# A minibinder against a Desulfovibrio Rrf2 family protein

This site on an Rrf2 family protein from Desulfovibrio asks a binder to cover nonpolar side chains spread over several helices while also satisfying nearby charges and the exposed backbone of an N-terminal segment. The structures and binding outcomes described here are predictions from modeled interfaces, not measurements.

Target sequence: MKLSAKTRYAARILFYMAKHVMNEPISSNLLAAKTGISSQFIEQILRQLRLAGITGSVRGAKGGHILLRKPEELTFGCIVKLMEGGIELAGCLENPRNCSRFGDCAVRKAWESLQGTLDGALESITMEDLLRDKELFSAL

Starting binder sequence: SKLKRAGKKLLKKLTKNELGMDLDDEIIDLFWDAAVAAFKGDYKKERKLRKKLRKKIKKYIKKDIAS

This is the structural model for those sequences.
């Protein structure tokens, strides 16, 4: 299985922030260094996370980014939908565009069952679950 | 079967287009089998397969974000 680069990087950013969820903000430069993501690309992703209310920012010399959601509330399904649906999370989740792509009722019902199974699996995987993996915790 | 193979190819294409996820054949097989169980109302089998699917997706997520 391969995730899109954007989704993979968003998950790395959120993992690092959740791993080091202290009362101290984390700079974009430190996040880029720790995740291996380019400074330009990380700023794009952090803006999307901030607009979605997943992260916030703190101004000043000791400012940076903070995590606003608990790791157990951050589902992998949410991350995928945010990164693949562009800037607006609600628009991505509420308005599937191409129902005509399925053609007939039997094909549509089969697709809805498959998508429901996938969505259920993704929504059951949290950032908390990932943090409990000792190998991943050590690697990142 | 030919229907299973065609259905899995369609599933792979649609998950890439709709969710931006490039799923491998192992994951596609599990999705197909779980969805068929759900369609037939075999909810015990569907639940068992969904748990297996969750474990495999979680394993690949860890691998992909660690790379």
């Amino acid at each position: 299985m391969k995730l899109s680069a954007k989704t993979r990087y968003a998950a790395r950013i959120l993992f690092y922030m959740a791993k080091h969820v202290m009362n101290e903000p984390i700079s974009s430069n430190l996040l880029a260094a720790k995740t291996g993501i380019s400074s330009q690309f990380i700023e794009q992703i952090l803006r999307q996370l901030r607009l979605a209310g997943i992260t916030g920012s703190v101004r000043g010399a000791k400012g940076g980014h903070i995590l606003l959601r608990k790791p157990e509330e951050l589902t992998f399904g949410c991350i995928v939908k945010l990164m693949e649906g562009g800037i607006e999370l609600a628009g991505c989740l509420e308005n599937p565009r191409n129902c005509s792509r399925f053609g007939d009722c039997a094909v549509r019902k089969a697709w809805e069952s498959l998508q429901g199974t996938l969505d259920g699996a993704l929504e059951s995987i949290t950032m908390e679950d990932l943090l409990r993996d000792k190998e991943l915790f050590s690697a990142l | 079967s030919k229907l299973k193979r065609a259905g899995k190819k369609l599933l792979k294409k649609l998950t890439k287009n709709e969710l931006g996820m490039d799923l491998d054949d192992e994951i596609i097989d599990l999705f197909w089998d779980a969805a068929v169980a759900a369609f037939k109302g075999d909810y015990k089998k569907e639940r068992k397969l969904r748990k297996k699917l969750r474990k495999k997706i979680k394993k690949y997520i860890k691998k992909d974000i660690a790379s």

The binder has 67 residues and three helices. Helices 1 and 2 face target W111, L114 and L118, and the loop between them hydrogen-bonds to the target's N-terminal backbone. Helix 3 runs past target I125 and L130 toward R8 and R12. Each mutant is built on and compared with the current lead, initially the starting design.

## The three helical faces

With L11F and L53K, the binder likely ranks alongside the current lead. In helix 1, phenylalanine keeps the leucine's contact with target L114 and also reaches L89, W111 and L118. In helix 3, lysine gives up packing on target A121 and only grazes T117. A gain may be offsetting a loss, but neither mutation is tested alone, and neither is kept.

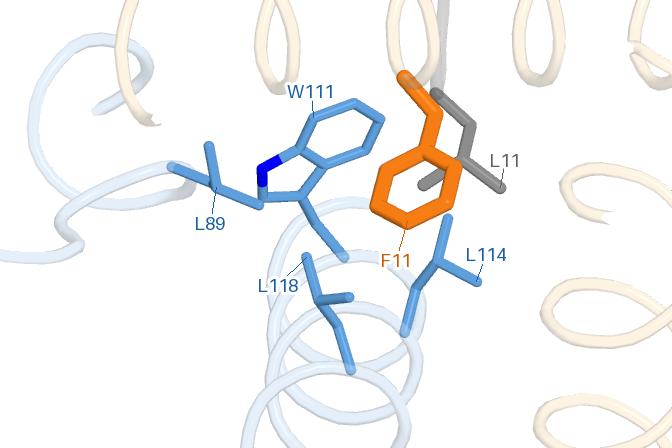
L11F beside target L89, W111, L114 and L118, with the old side chain gray, the new one orange and target residues blue. Each close-up shows one of several predicted models, with close polar atoms joined by dashes; the discussion ignores those that don't recur across predictions.

Once I57Y is in the sequence, affinity is predicted to be lower. The helix 3 isoleucine rests against target I125, whereas the mutant has no reliably modeled pose. A large phenol ring may fit poorly in this space, and isoleucine stays.

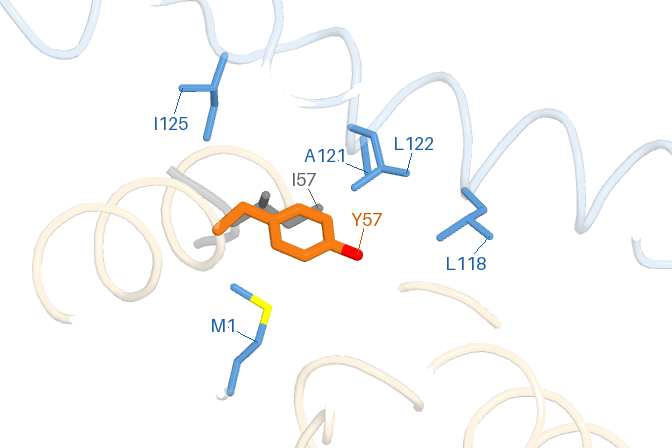
I57Y with target M1, L118, A121, L122 and I125.

The binder bearing F39M is expected to stick to the target about as well as the current lead. The helix 2 phenylalanine has no consistent partner, while methionine reaches target A110. That small nonpolar contact seems to add little, and the mutation is set aside.

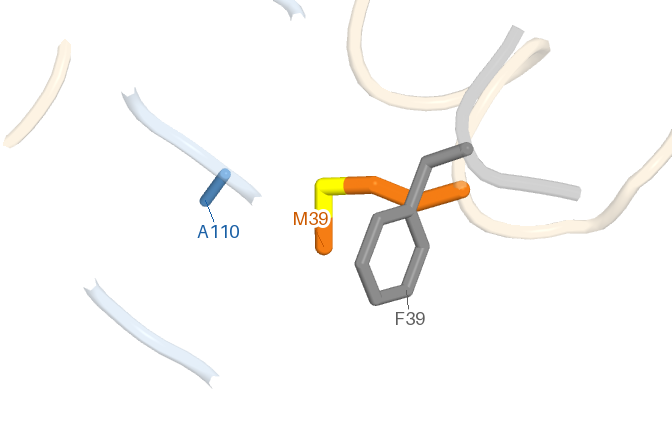
F39M with target A110.

## Helix 3 and its C-terminal end

Following Y60W and I65Q, the target is predicted to be bound less well than by the current lead. Binder Y60 originally lies against target M1, while binder I65 contacts target A11 and L136 and makes a backbone hydrogen bond to R12. The mutant cannot be placed with confidence. Either the larger ring or the polar amide could be responsible, and both are dropped.

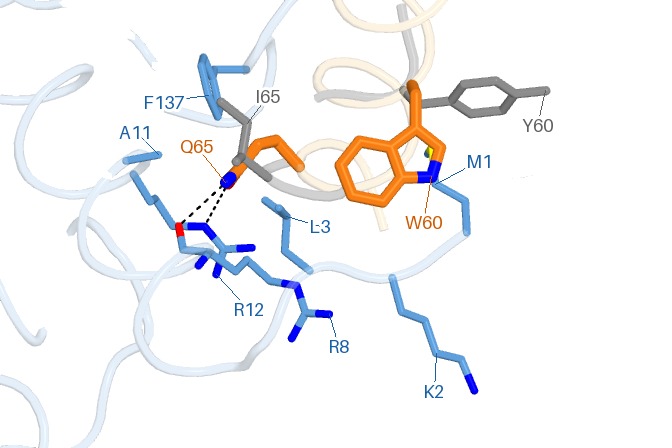
Y60W and I65Q with target M1, K2, L3, R8, A11 and R12.

With I65Y, the binder likely ranks below the current lead. No dependable pose emerges to show what replaces the isoleucine's packing on target A11 and L136. Tyrosine may be too long, or too polar at its tip, for that surface.

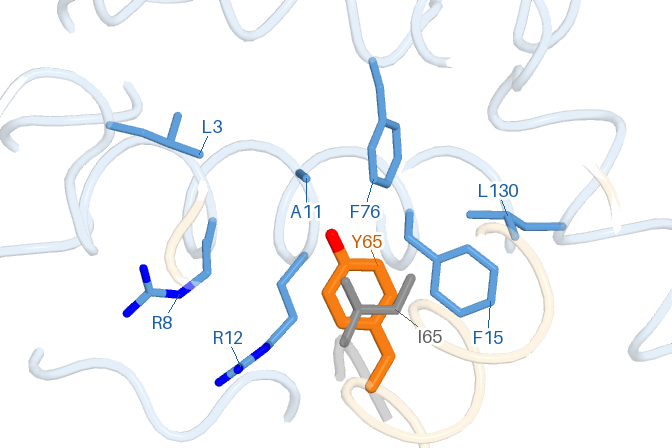
I65Y with target R8, A11, R12, F15 and F76.

Once R54Y is in place, computed affinity is about unchanged. Arginine hydrogen-bonds to target S124 and forms a salt bridge with D129. Tyrosine instead lies on target G120 and A121, and binder I57 loses contact with target I125. The new packing may roughly repay these losses, and the lead retains arginine.

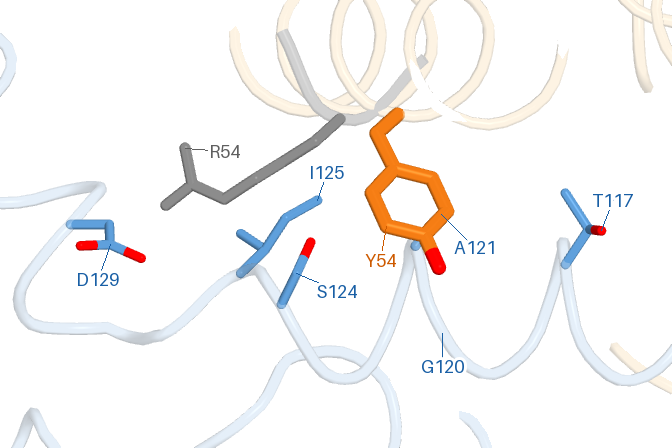
R54Y with target G120, A121, S124, I125 and D129.

The binder bearing I65K is predicted to hold the target less well than the current lead, and its bound position is uncertain. Lysine would put a positive charge near target R8 and R12. Since uncharged tyrosine also ranks lower, the simpler inference is that this position favors isoleucine's compact nonpolar shape. The starting design remains the lead.

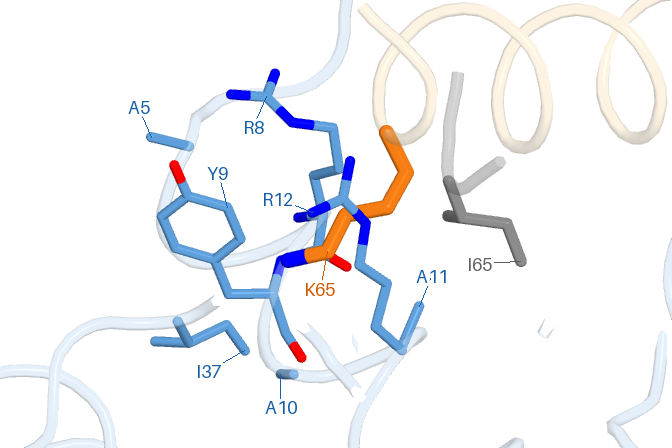
I65K laid onto the earlier design's pose, with target R8, Y9, A11 and R12.

## The surface around target W111 and L114

Following F31I, the target is predicted to be bound far better than by the current lead. The helix 2 phenylalanine contacts target T117 and L118, and isoleucine keeps both while adding L114. Binder W32 also reaches target L114, and binder L19 and M21 meet target V80, with L19 leaving target L118. The smaller, branched side chain plausibly lets the surrounding surfaces settle together. This mutant becomes the lead.

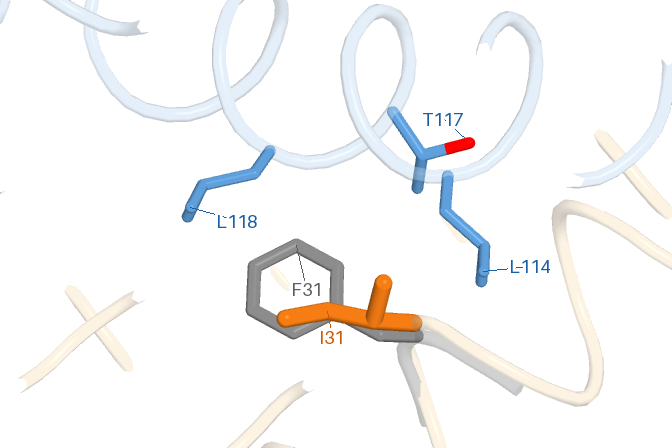
F31I with target L114, T117 and L118.

With L14W, the binder likely ranks above the current lead. The helix 1 leucine touches target L89 and W111, while tryptophan is modeled against I87. The broad indole may cover this nonpolar area more fully, although the exchange of contacts does not itself explain the gain. L14W is carried forward with F31I.

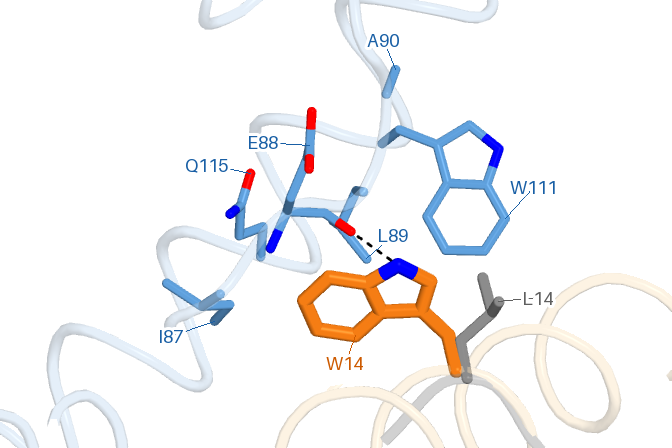
L14W with target I87, L89, W111 and Q115.

## Along helices 2 and 3

Once K62W is in the sequence, affinity is expected to fall. The helix 3 lysine forms a salt bridge with target D133 and touches L136, whereas tryptophan turns to target F15 and F137. Binder K58 picks up the bridge, but binder I65 loses its packing on target R8 and L136. The bulky ring may be displacing that neighbor, and the mutation is dropped.

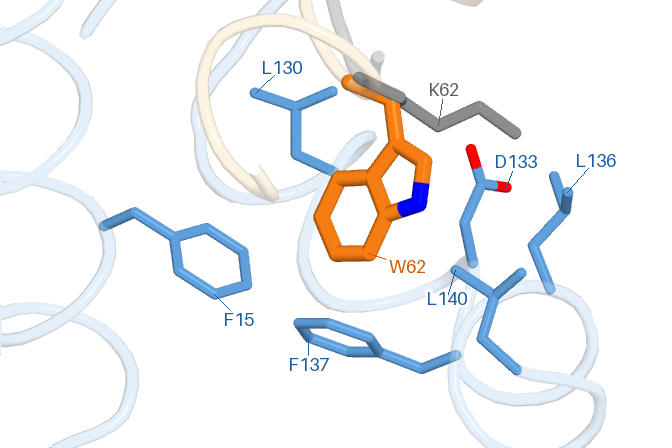
K62W with target F15, D133, L136 and F137.

The binder bearing F39M, now alongside F31I and L14W, is predicted to stick about as well as the current lead. Methionine touches target A110 and S113 where phenylalanine has no lasting contact. Reaching this edge again appears to matter little, so phenylalanine stays.

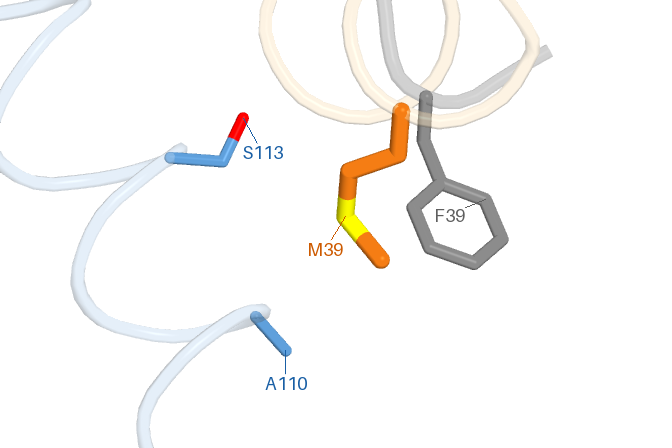
F39M with target A110 and S113.

Following I57Y in this newer background, modeled binding is far worse than with the current lead. Tyrosine keeps the isoleucine's contacts with target M1 and I125 and adds A121 and L122. However, binder K58 and K62 lose their packing on target D129 and L136, respectively. The ring may wedge helix 3 away from the target, which would also fit the earlier I57Y result. It is not kept.

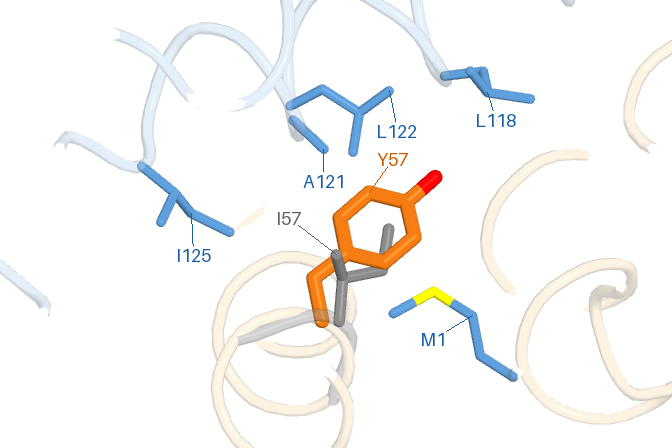
I57Y with target M1, A121, L122 and I125.

With Y60E and K62A, the binder likely ranks above the current lead. Glutamate still rests on target M1 and adds a hydrogen bond to its backbone, a natural role for a carboxylate. Alanine retains contact with target L136 but gives up the D133 salt bridge. Nearby, binder I61 gains target M1 and binder I65 gains target A11. Both mutations enter the lead, and the credit cannot be divided between them.

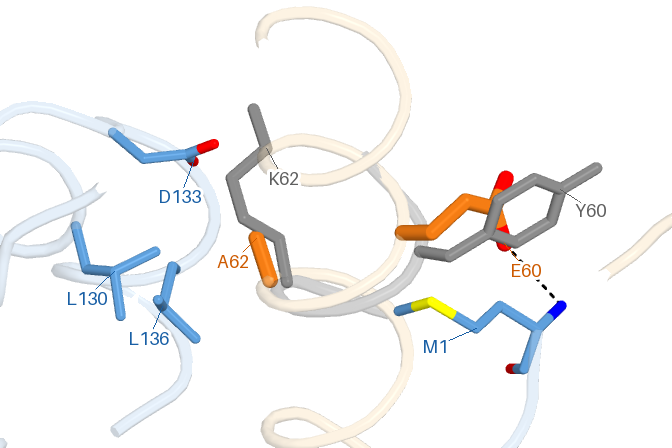
Y60E and K62A with target M1, L130, D133 and L136.

Once A34Y and R54Y are introduced, predicted affinity is lower. Binder Y34 presses on target T117, which alanine only brushes. Binder Y54 trades the arginine's polar bonds with target S124 and D129 for a hydrogen bond to the G120 backbone and local packing. Binder R50, L53 and I61 all lose some packing, suggesting that helix 3 shifts. R54Y alone is about neutral in an older background, so the cost could come from A34Y, the pairing or the changed context. Neither is kept.

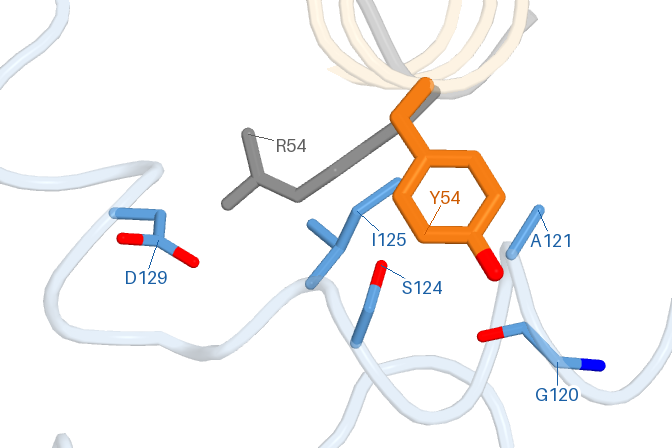
R54Y with target G120, A121, S124, I125 and D129.

The binder bearing R50T is expected to hold the target about as well as the current lead. The helix 3 arginine packs against and hydrogen-bonds to target T117, which the shorter threonine scarcely reaches. That bond appears dispensable, perhaps because water can replace it. The lead is unchanged.

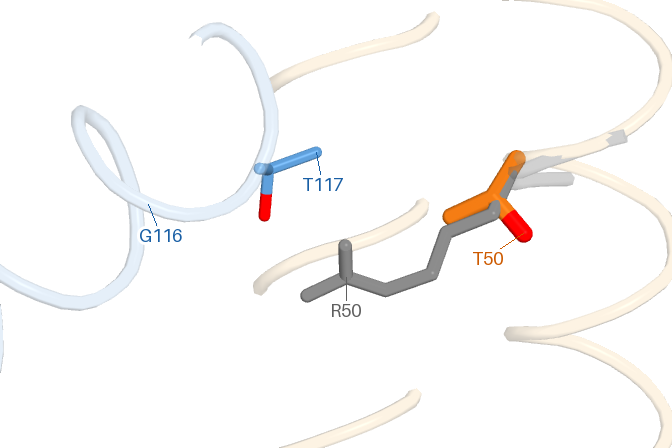
R50T with target G116 and T117.

## The end of helix 1 and the adjoining loop

Following L19V, the target is predicted to be bound about as well as by the current lead. Leucine contacts target V80, while valine meets I87 and L118. In the loop, binder M21 and L23 lose some packing as binder D22 gains some on target K2. This looks like an even exchange, and leucine stays.

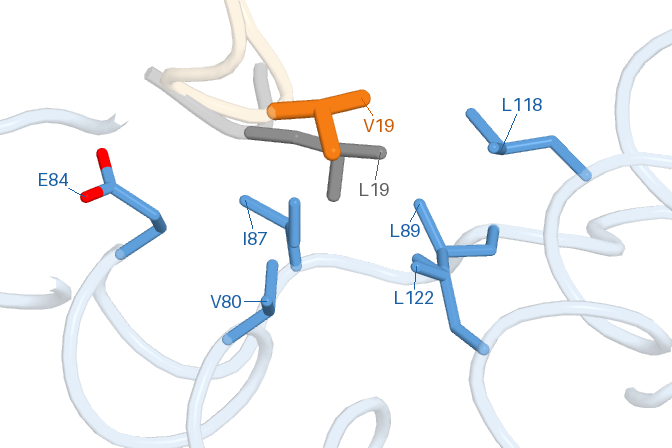
L19V with target V80, I87 and L118.

With G20R, the binder likely ranks level with the current lead. The loop keeps its backbone hydrogen bond to target S4, and arginine adds packing on target S4 and E84. The backbone pairing, available to either residue, may be what matters here. Glycine is retained.

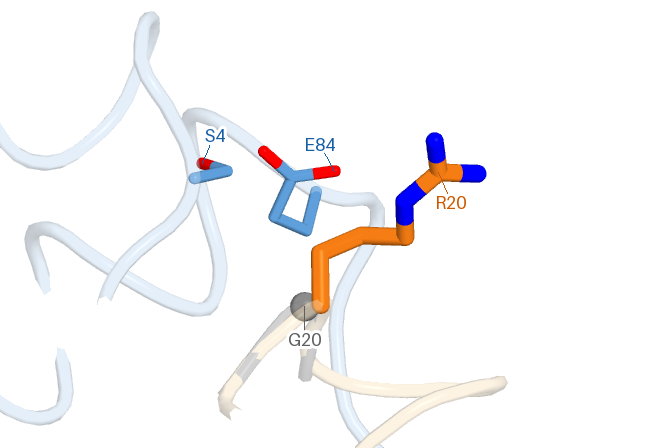
G20R with target S4 and E84.

## The whole interface

The best design in the series carries L14W, F31I, Y60E and K62A. It is predicted to bind far better than the start, with a confidently modeled interface. In this model, binder W14 lies against target W111 and Q115 rather than I87, so its exact placement deserves caution.

Final binder sequence: SKLKRAGKKLLKKWTKNELGMDLDDEIIDLIWDAAVAAFKGDYKKERKLRKKLRKKIKKEIAKDIAS

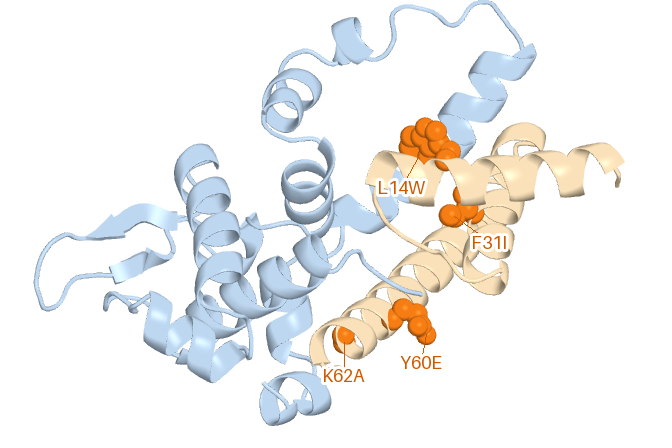
The final complex, with the target pale blue, the binder pale orange and side chains that differ from the start as orange spheres.

The predictions favor nonpolar side chains sized to their surroundings. The clearest case is isoleucine at binder position 31, against target L114, T117 and L118, while position 14 benefits from the larger tryptophan. On helix 3, they favor isoleucine at 57 against target I125 and at 65 against target A11 and L136, with binder I61 packing between them.

At the polar margin, the models favor binder E60 and A62 as a pair and retain the loop's backbone bonds to target M1, K2 and S4. Binder positions 19, 20, 39 and 50 tolerate the substitutions tried, as does 54 when mutated alone. The predictions argue against tyrosine at 57, tryptophan at 62, tyrosine or lysine at 65, and the pairs Y60W with I65Q and A34Y with R54Y. Along helix 3 especially, they favor preserving the neighbors' packing over adding a large ring to reach more of the target.